User: The target is a UPF0033 domain-containing protein from Methanomicrobiales.

Target sequence: MHADRYVDCKGSFCQAPMFMLKDGMDPLERGSILKVDVDAEATKEDVKVWAKRMGHEVVETEKASGVTTFYIRKAGT

Starting minibinder: HLSPRQRARQSRRQYRELLRNDQAAVAGFERQLARLRRAGNAPAEAASVERILAGLYPEIADVKEGQRRGEDFPVFKRRAFDKQIRESKQ

Folding the sequences together gives this model.
């Protein structure tokens, strides 16, 4: 799937991923796609909650070898 | 069901783990920033790392305060997450 920006959150958990998500999403135009890689189980849930709370949409999720990749569309398509 | 003492011990362990993780993240980003500044050829990437560090430094202070006050870790975590969401919306 196409993505306009990539953020690597592997090996990270708790609050650090949330700052990385904000930094990755902020410069994007509405409707753009942020790709995020995550491996910690707690971070997988936090990313979904963050996207919902920010009004963004997880449009695709891929899973391979313990890594989950989220494709998140910035609100306002 | 954890007793109050068991809950307090678990909470103290969770604070220590979070602080270690946040401090390791800061150290990693600080090394990355030093490399980017030395190279001088990726100012946008350096600014990105600077913004992330600007969020992490206050977060570490908040974690230390919750730890000092003995705040129950799940309560702290929910409050910190809600704060990050609010601040992300500006």
């Amino acid at each position: 799937m196409h993505a306009d920006r990539y953020v690597d959150c592997k090996g990270s958990f708790c609050q650090a991923p949330m700052f990385m998500l904000k930094d990755g999403m902020d410069p994007l135009e509405r409707g753009s796609i942020l790709k995020v890689d995550v491996d910690a189980e707690a971070t997988k849930e936090d990313v979904k909650v963050w996207a919902k709370r920010m009004g963004h949409e997880v449009v695709e999720t891929e899973k391979a070898s313990g890594v989950t990749t989220f494709y998140i569309r910035k609100a306002g398509t | 069901h954890l007793s109050p003492r068991q809950r307090a011990r678990q909470s103290r362990r969770q604070y220590r783990e979070l602080l270690r993780n946040d401090q390791a993240a800061v150290a990693g980003f600080e090394r990355q920033l030093a490399r980017l500044r030395r190279a001088g050829n990726a100012p946008a990437e350096a600014a990105s790392v600077e913004r992330i560090l600007a969020g992490l430094y206050p977060e570490i202070a908040d974690v230390k305060e919750g730890q000092r006050r003995g705040e129950d870790f799940p309560v702290f975590k929910r409050r910190a997450f809600d704060k990050q969401i609010r601040e992300s919306k500006q």

All structures and binding outcomes here are computed predictions, not measurements.

What happens with Ile52Arg and Phe81Pro in the binder?

Advisor: The design underperforms in silico, so the starting binder remains the parent sequence. Ile52, on helix 2, gives up the target's Met20 and Asp23, and arginine only grazes Cys14. On helix 3, proline trades Phe81's site among the target's Met18, Asp46, Val49 and Trp50 for Lys10. The binder docks differently, plausibly because two hydrophobic anchors are gone.

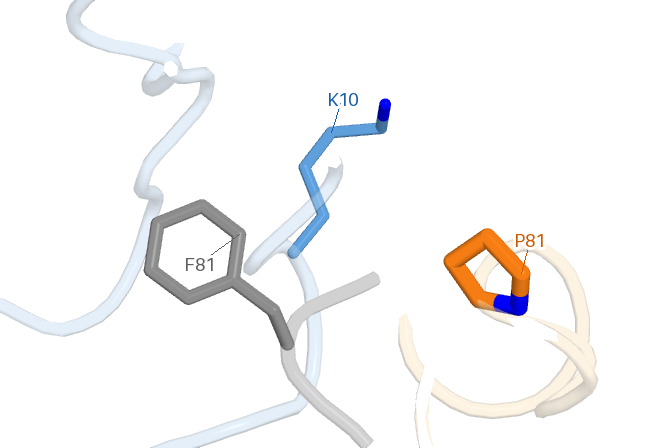
Phe81Pro near target Lys10, with the old binder laid onto the new pose, the old side chain gray, the new one orange and target residues blue. Dashes in these pictures mark polar contacts in a single prediction; the text goes by what most predictions agree on, which may be fewer bonds.

User: What about Asn21Leu with Gln90Tyr?

Advisor: Predicted affinity falls sharply. Asn21, on helix 1, rests against the target's Phe13, whereas leucine finds no stable partner. Position 90 only skims target Lys22 either way. Binder Leu18 and Phe29 also lose their packing, suggesting that helix 1 loosens.

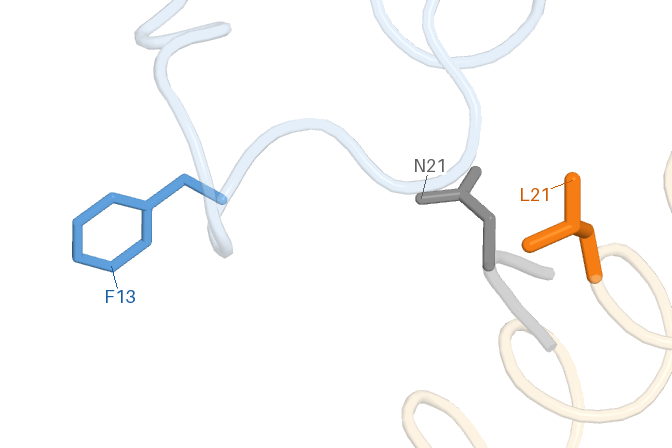
Asn21Leu with target Phe13.

User: And Glu17Arg with Ser88Thr?

Advisor: Computed binding drops steeply. Arginine loses Glu17's contact with the target's Phe13, while threonine keeps Ser88's contacts with target Lys22 and Met54. The visible change points to position 17, though neither edit is isolated.

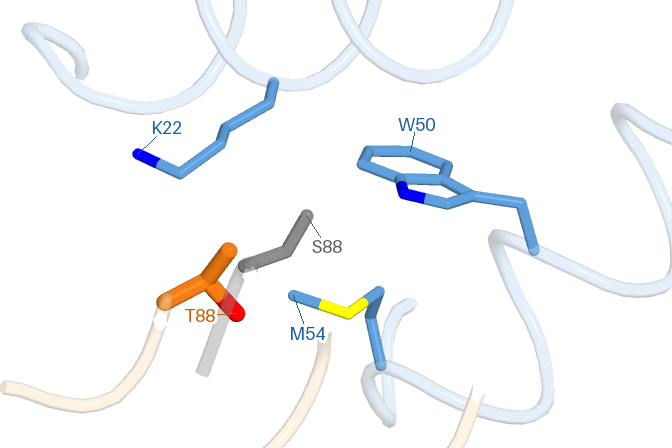
Ser88Thr with target Lys22, Trp50 and Met54.

User: How do Glu17Gln and Asn21Gln fare?

Advisor: They are predicted to impair binding. Both positions let go of the target's Phe13, and binder Leu18 and Ile52 lose packing too. A new contact between binder Ala25 and target Gln15 apparently cannot compensate.

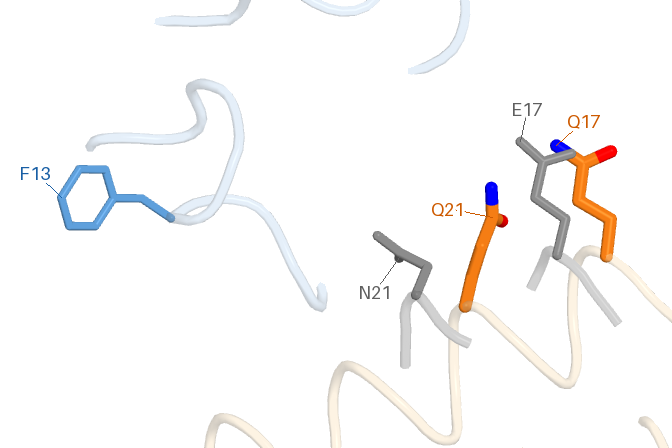
Asn21Gln and Glu17Gln with target Phe13.

User: What do Gln84Met and Gln90Met do?

Advisor: Predicted affinity holds level, and the parent sequence stays. Methionine at 84 lies against the target's Met18 and Phe19 just as the similarly sized glutamine does. Position 90 loses only a marginal touch on target Lys22.

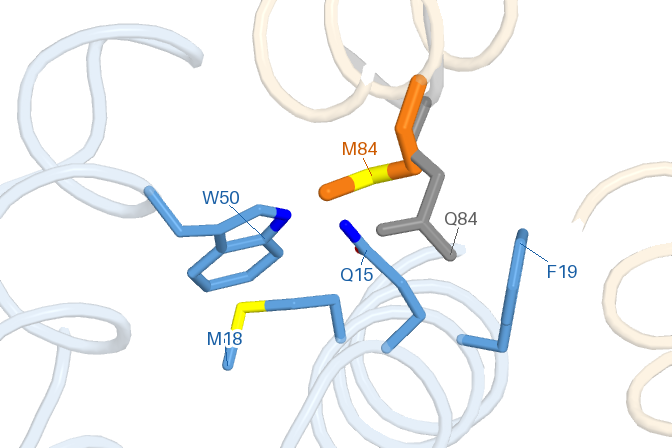
Gln84Met with target Gln15, Met18, Phe19 and Trp50.

User: What about Asn21Gln with Ala25Asp?

Advisor: This design outperforms in silico and becomes the parent sequence. Ala25 hardly reaches the target's Ala16, but aspartate sits against Ser12 and Ala16 and hydrogen-bonds to the backbone of Phe13. Binder Gln21 keeps its contact with Phe13 this time. A polar link to this target loop may steady helix 1. Elsewhere, binder Ser88 gains a backbone hydrogen bond to target Lys22, while binder Lys77 loses its salt bridge to target Asp46.

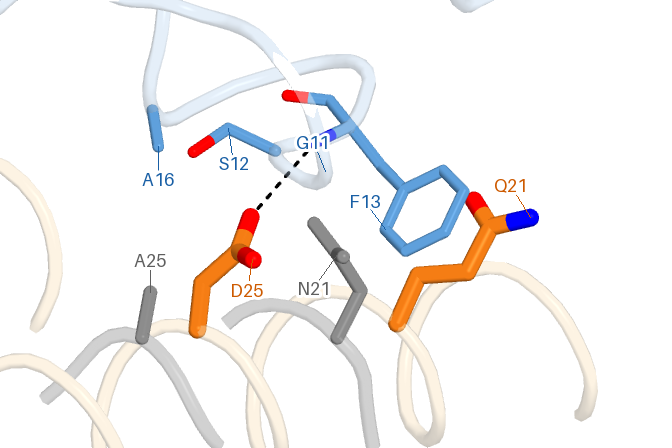
Ala25Asp and Asn21Gln with target Gly11, Ser12, Phe13 and Ala16.

User: And Asp25Gln with Ser88Phe?

Advisor: Computed binding is essentially unchanged, so neither is kept. Glutamine preserves the hydrogen bond to the target's Phe13 backbone, suggesting that position 25 can do without a charge. Phenylalanine gives up Ser88's hydrogen bonds to target Lys22 and Trp50 but reaches Met18 and Phe19. Binder Phe81 loses some packing, so gains and losses may cancel.

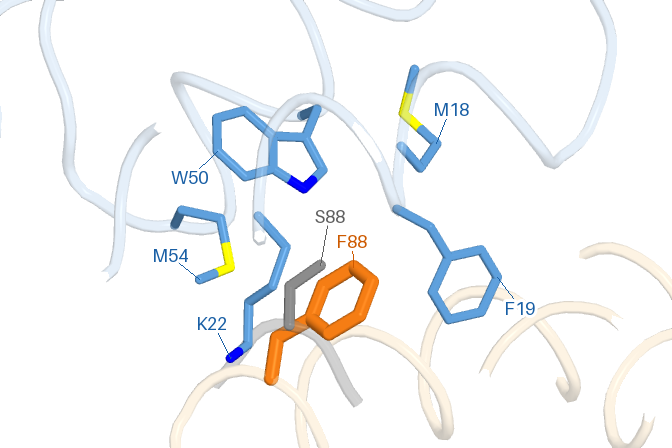
Ser88Phe with target Met18, Phe19, Lys22, Trp50 and Met54.

User: How does the binder take Ile85Val and Lys89Asn?

Advisor: Predicted affinity falls a long way. The shorter valine keeps the target's Arg53 and picks up Met54 but loses Trp50. Position 89 still meets Met54, while binder Ser88 loses its hydrogen bonds. Smaller side chains may leave the end of helix 3 poorly seated.

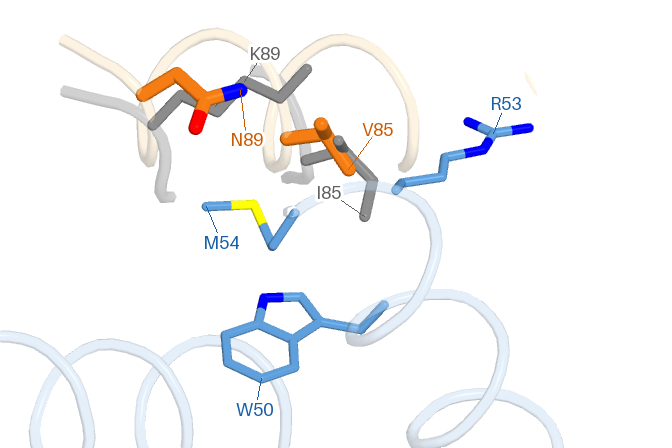
Ile85Val and Lys89Asn with target Trp50, Arg53 and Met54.

User: What comes of Gln84Trp and Glu87Asp?

Advisor: The design ties with the parent sequence in silico and is not kept. Tryptophan replaces a hydrogen bond to the target's Gln15 with one to the Met18 backbone and reaches target Leu21 and Trp50. Position 87 stays peripheral. Binder Phe81 loses target Met18, perhaps offsetting what the large ring adds.

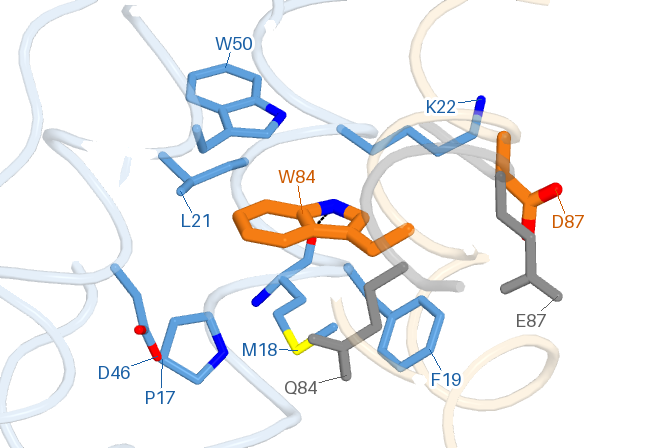
Gln84Trp and Glu87Asp with target Met18, Phe19, Leu21, Lys22 and Trp50.

User: What about Ser48Thr with Gln84Met?

Advisor: Computed binding goes down. Threonine, on helix 2, keeps Ser48's hydrogen bond to the target's Asp23. Methionine retains target Met18 but cannot make glutamine's bond to Gln15, and binder Ser88 loses its hydrogen bonds. Since Gln84Met appeared earlier in a neutral pair, the cause could be threonine or the changed parent sequence.

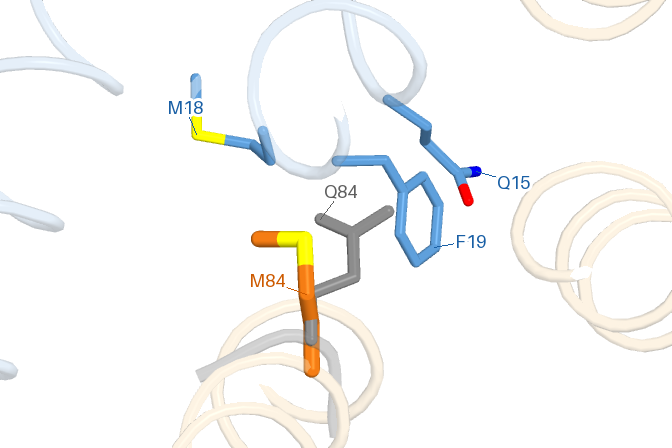
Gln84Met with target Gln15, Met18 and Phe19.

User: And Asp25Leu with Ile85Leu?

Advisor: They are predicted to impair binding severely, and no reliable docking emerges. Leucine's side chain cannot reproduce Asp25's hydrogen bond to the target loop, and its branching may fit target Trp50 and Arg53 less well than Ile85 does. Both explanations are conjecture.

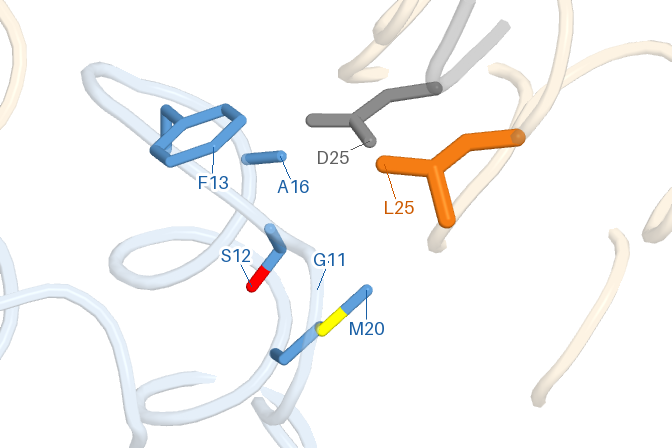
Asp25Leu with target Gly11, Ser12, Phe13, Ala16 and Met20.

User: What is the effect of Leu18Ile and Lys89Phe?

Advisor: The design underperforms in silico. Isoleucine keeps the target's Cys14 and adds Gln15, and phenylalanine meets Met54 as lysine does. Those contacts do not explain the decline, though binder Ser88 does lose its hold on target Trp50 and its bond to Lys22.

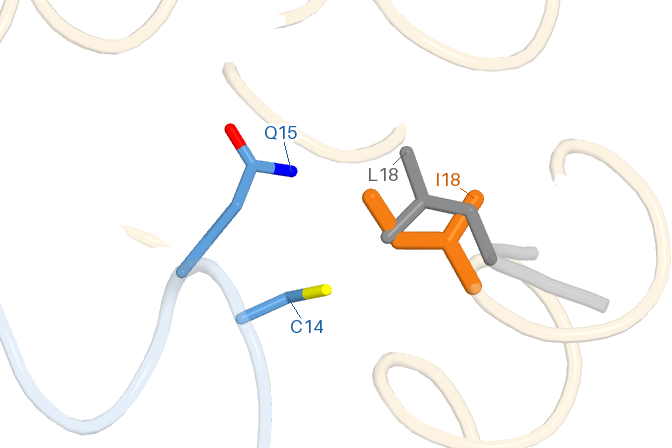
Leu18Ile with target Cys14 and Gln15.

User: How about Leu18His with Arg51Asp?

Advisor: Predicted affinity plunges, and the binder has no dependable placement. Arg51 forms a salt bridge with the target's Asp23, so aspartate would probably turn attraction into repulsion. Histidine also puts a polar ring where leucine lies against target Cys14, and either change could contribute.

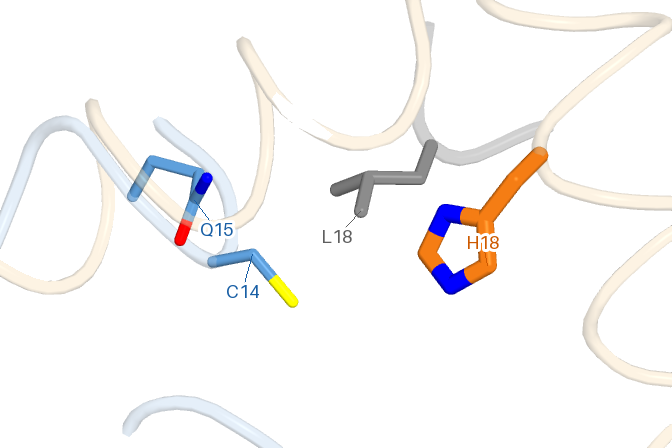
Leu18His with target Cys14 and Gln15, the variant laid onto the earlier design's pose.

User: What happens with Glu59Asp and Gln84Phe?

Advisor: Computed binding goes up, making this the parent sequence. Asp59, on helix 2, keeps glutamate's contacts with the target's Gln15 and Phe19. Phenylalanine gives up the hydrogen bond to Gln15 but extends from target Met18 to Phe19, Lys22 and Trp50. Its ring may fill this largely hydrophobic patch better than methionine or the bulkier tryptophan, although Asp59 could share the credit. The gain comes even though binder Ser88 loses its hydrogen bonds.

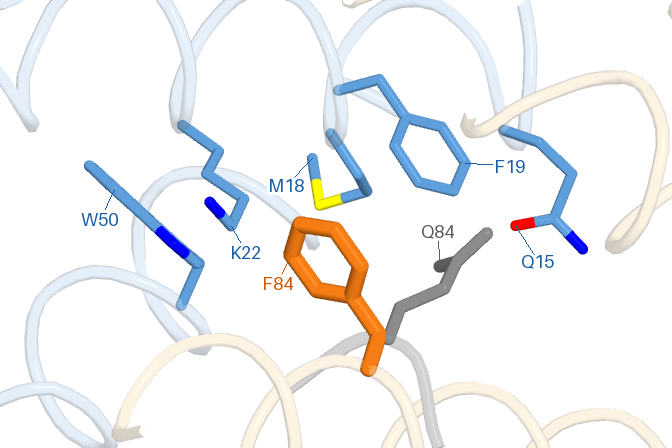
Gln84Phe with target Gln15, Met18, Phe19, Lys22 and Trp50.

User: And Asp22Ser with Glu50Gln?

Advisor: Predicted affinity stays about the same, and neither is adopted. Serine reduces Asp22's contact with the target's Gln15 to a light touch. Position 50 has no lasting contact with the target in either form.

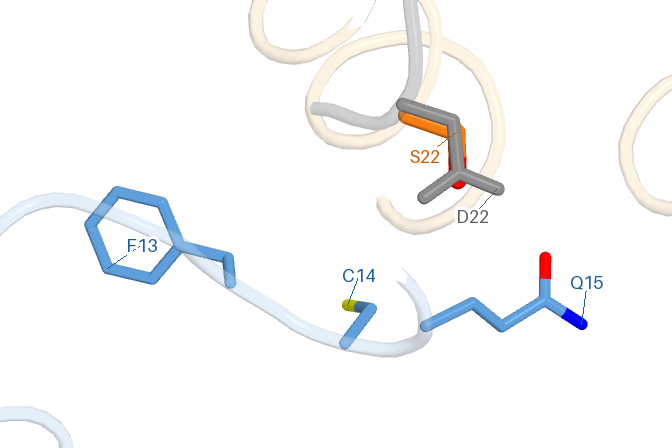
Asp22Ser with target Phe13, Cys14 and Gln15.

User: What do Ile52Leu and Phe81Asn do?

Advisor: The design underperforms badly in silico. Leucine keeps the target's Phe19 and Met20, losing only Asp23. Asparagine, small and polar, merely brushes target Gln15 and Asp46, leaving the Met18, Val49 and Trp50 patch that Phe81 covers. That lost hydrophobic packing is the likelier cause.

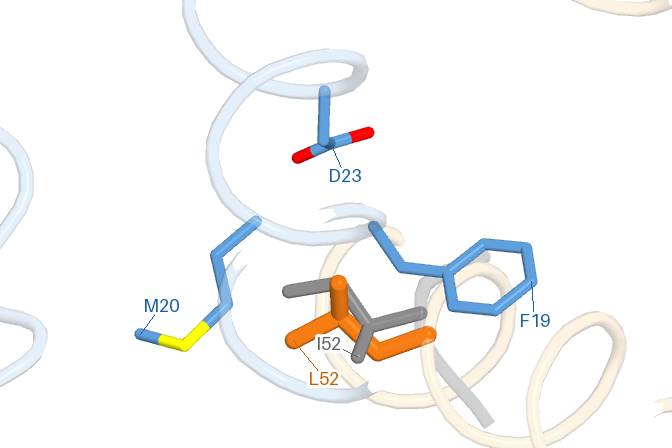
Ile52Leu with target Phe19, Met20 and Asp23.

User: What about Asp22Ser with Pro58Gly?

Advisor: Computed binding shows no clear change, so the parent sequence stands. Serine again only grazes the target's Gln15, and neither residue at 58 engages the target. Asp22's contact looks dispensable.

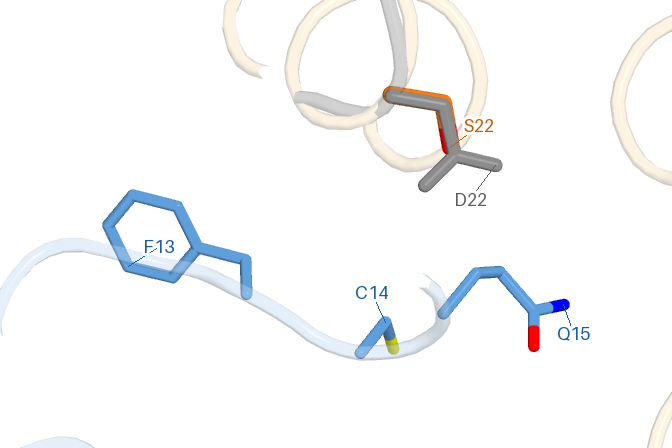
Asp22Ser with target Phe13, Cys14 and Gln15.

User: How do Glu65Arg and Lys77Arg fare?

Advisor: They are predicted to improve binding, and both enter the parent sequence. Lys77, on helix 3, scarcely reaches the target's Asp46, whereas arginine forms a salt bridge, plausibly helped by its longer reach and broad charged tip. Binder Gln21 also gains target Ser12. Position 65 makes no stable contact, though its charge reversal could act indirectly.

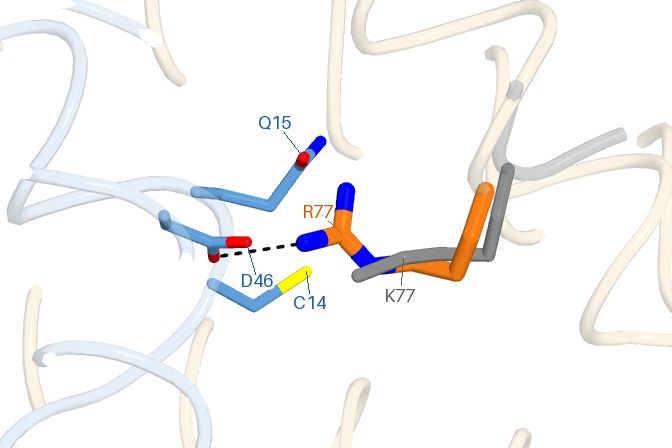
Lys77Arg with target Cys14, Gln15 and Asp46.

User: And Asp25Thr with Ser48Lys?

Advisor: Predicted affinity falls steeply. Threonine loses Asp25's hydrogen bond, now made to the target's Ser12, and only skims the area. Lysine touches target Asp23 without serine's hydrogen bond and brings a positive charge near target Arg5, which probably repels it. Binder Ile52 also slips off target Phe19 and Met20.

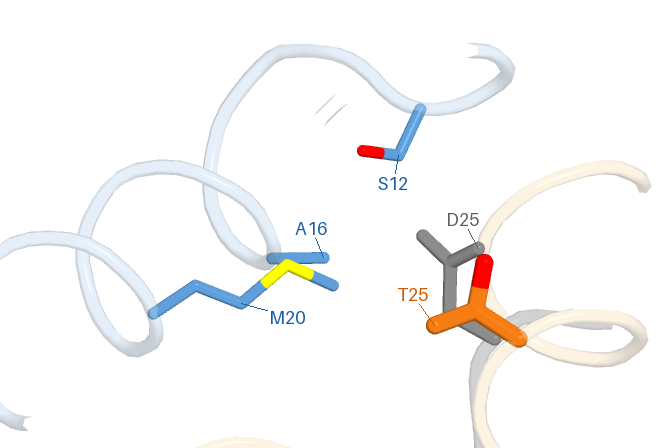
Asp25Thr with target Ser12, Ala16 and Met20.

User: Which design is best overall, and what does this target want?

Advisor: The best carries Asn21Gln, Ala25Asp, Glu59Asp, Glu65Arg, Lys77Arg and Gln84Phe. It far outperforms the starting binder in silico, with a confidently modelled interface.

Its sequence: HLSPRQRARQSRRQYRELLRQDQADVAGFERQLARLRRAGNAPAEAASVERILAGLYPDIADVKRGQRRGEDFPVFRRRAFDKFIRESKQ

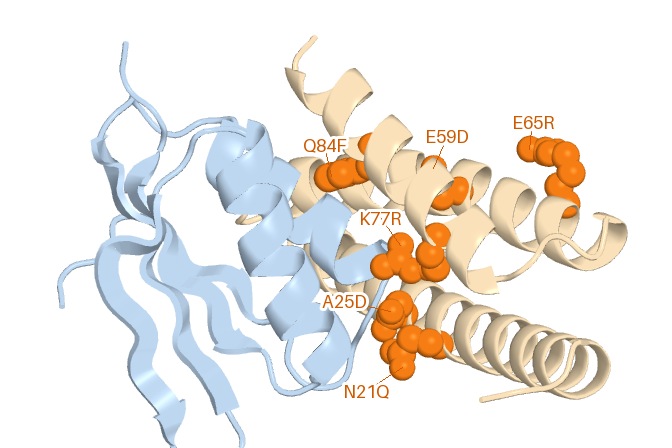
The whole final complex, with the target pale blue, the binder pale orange and side chains that differ from the start as orange spheres.

Because the edits come in pairs, each position's role is an inference. The predictions favor a hydrophobic center, with binder Phe81, Phe84 and Ile85 covering the target's Met18, Phe19, Val49, Trp50 and Met54. Binder Phe29, Ile52 and Leu56 cover the neighboring target surface of Ala16, Phe19 and Met20, and binder Leu18 meets target Cys14.

Around that center, they favor matched polar groups. Binder Gln21 and either aspartate or glutamine at 25 engage the target loop from Gly11 to Phe13. Binder Ser48 and Arg51 hold target Asp23, Asp59 bonds to target Gln15, Arg77 pairs with target Asp46, and Asp82 pairs with target Arg53.

They disfavor designs that remove the ring at binder position 81, reshape Ile85, replace Glu17 or Lys89, or put leucine at 21 or leucine or threonine at 25. Charges that match the nearby target, such as aspartate at 51 or lysine at 48, are also best avoided.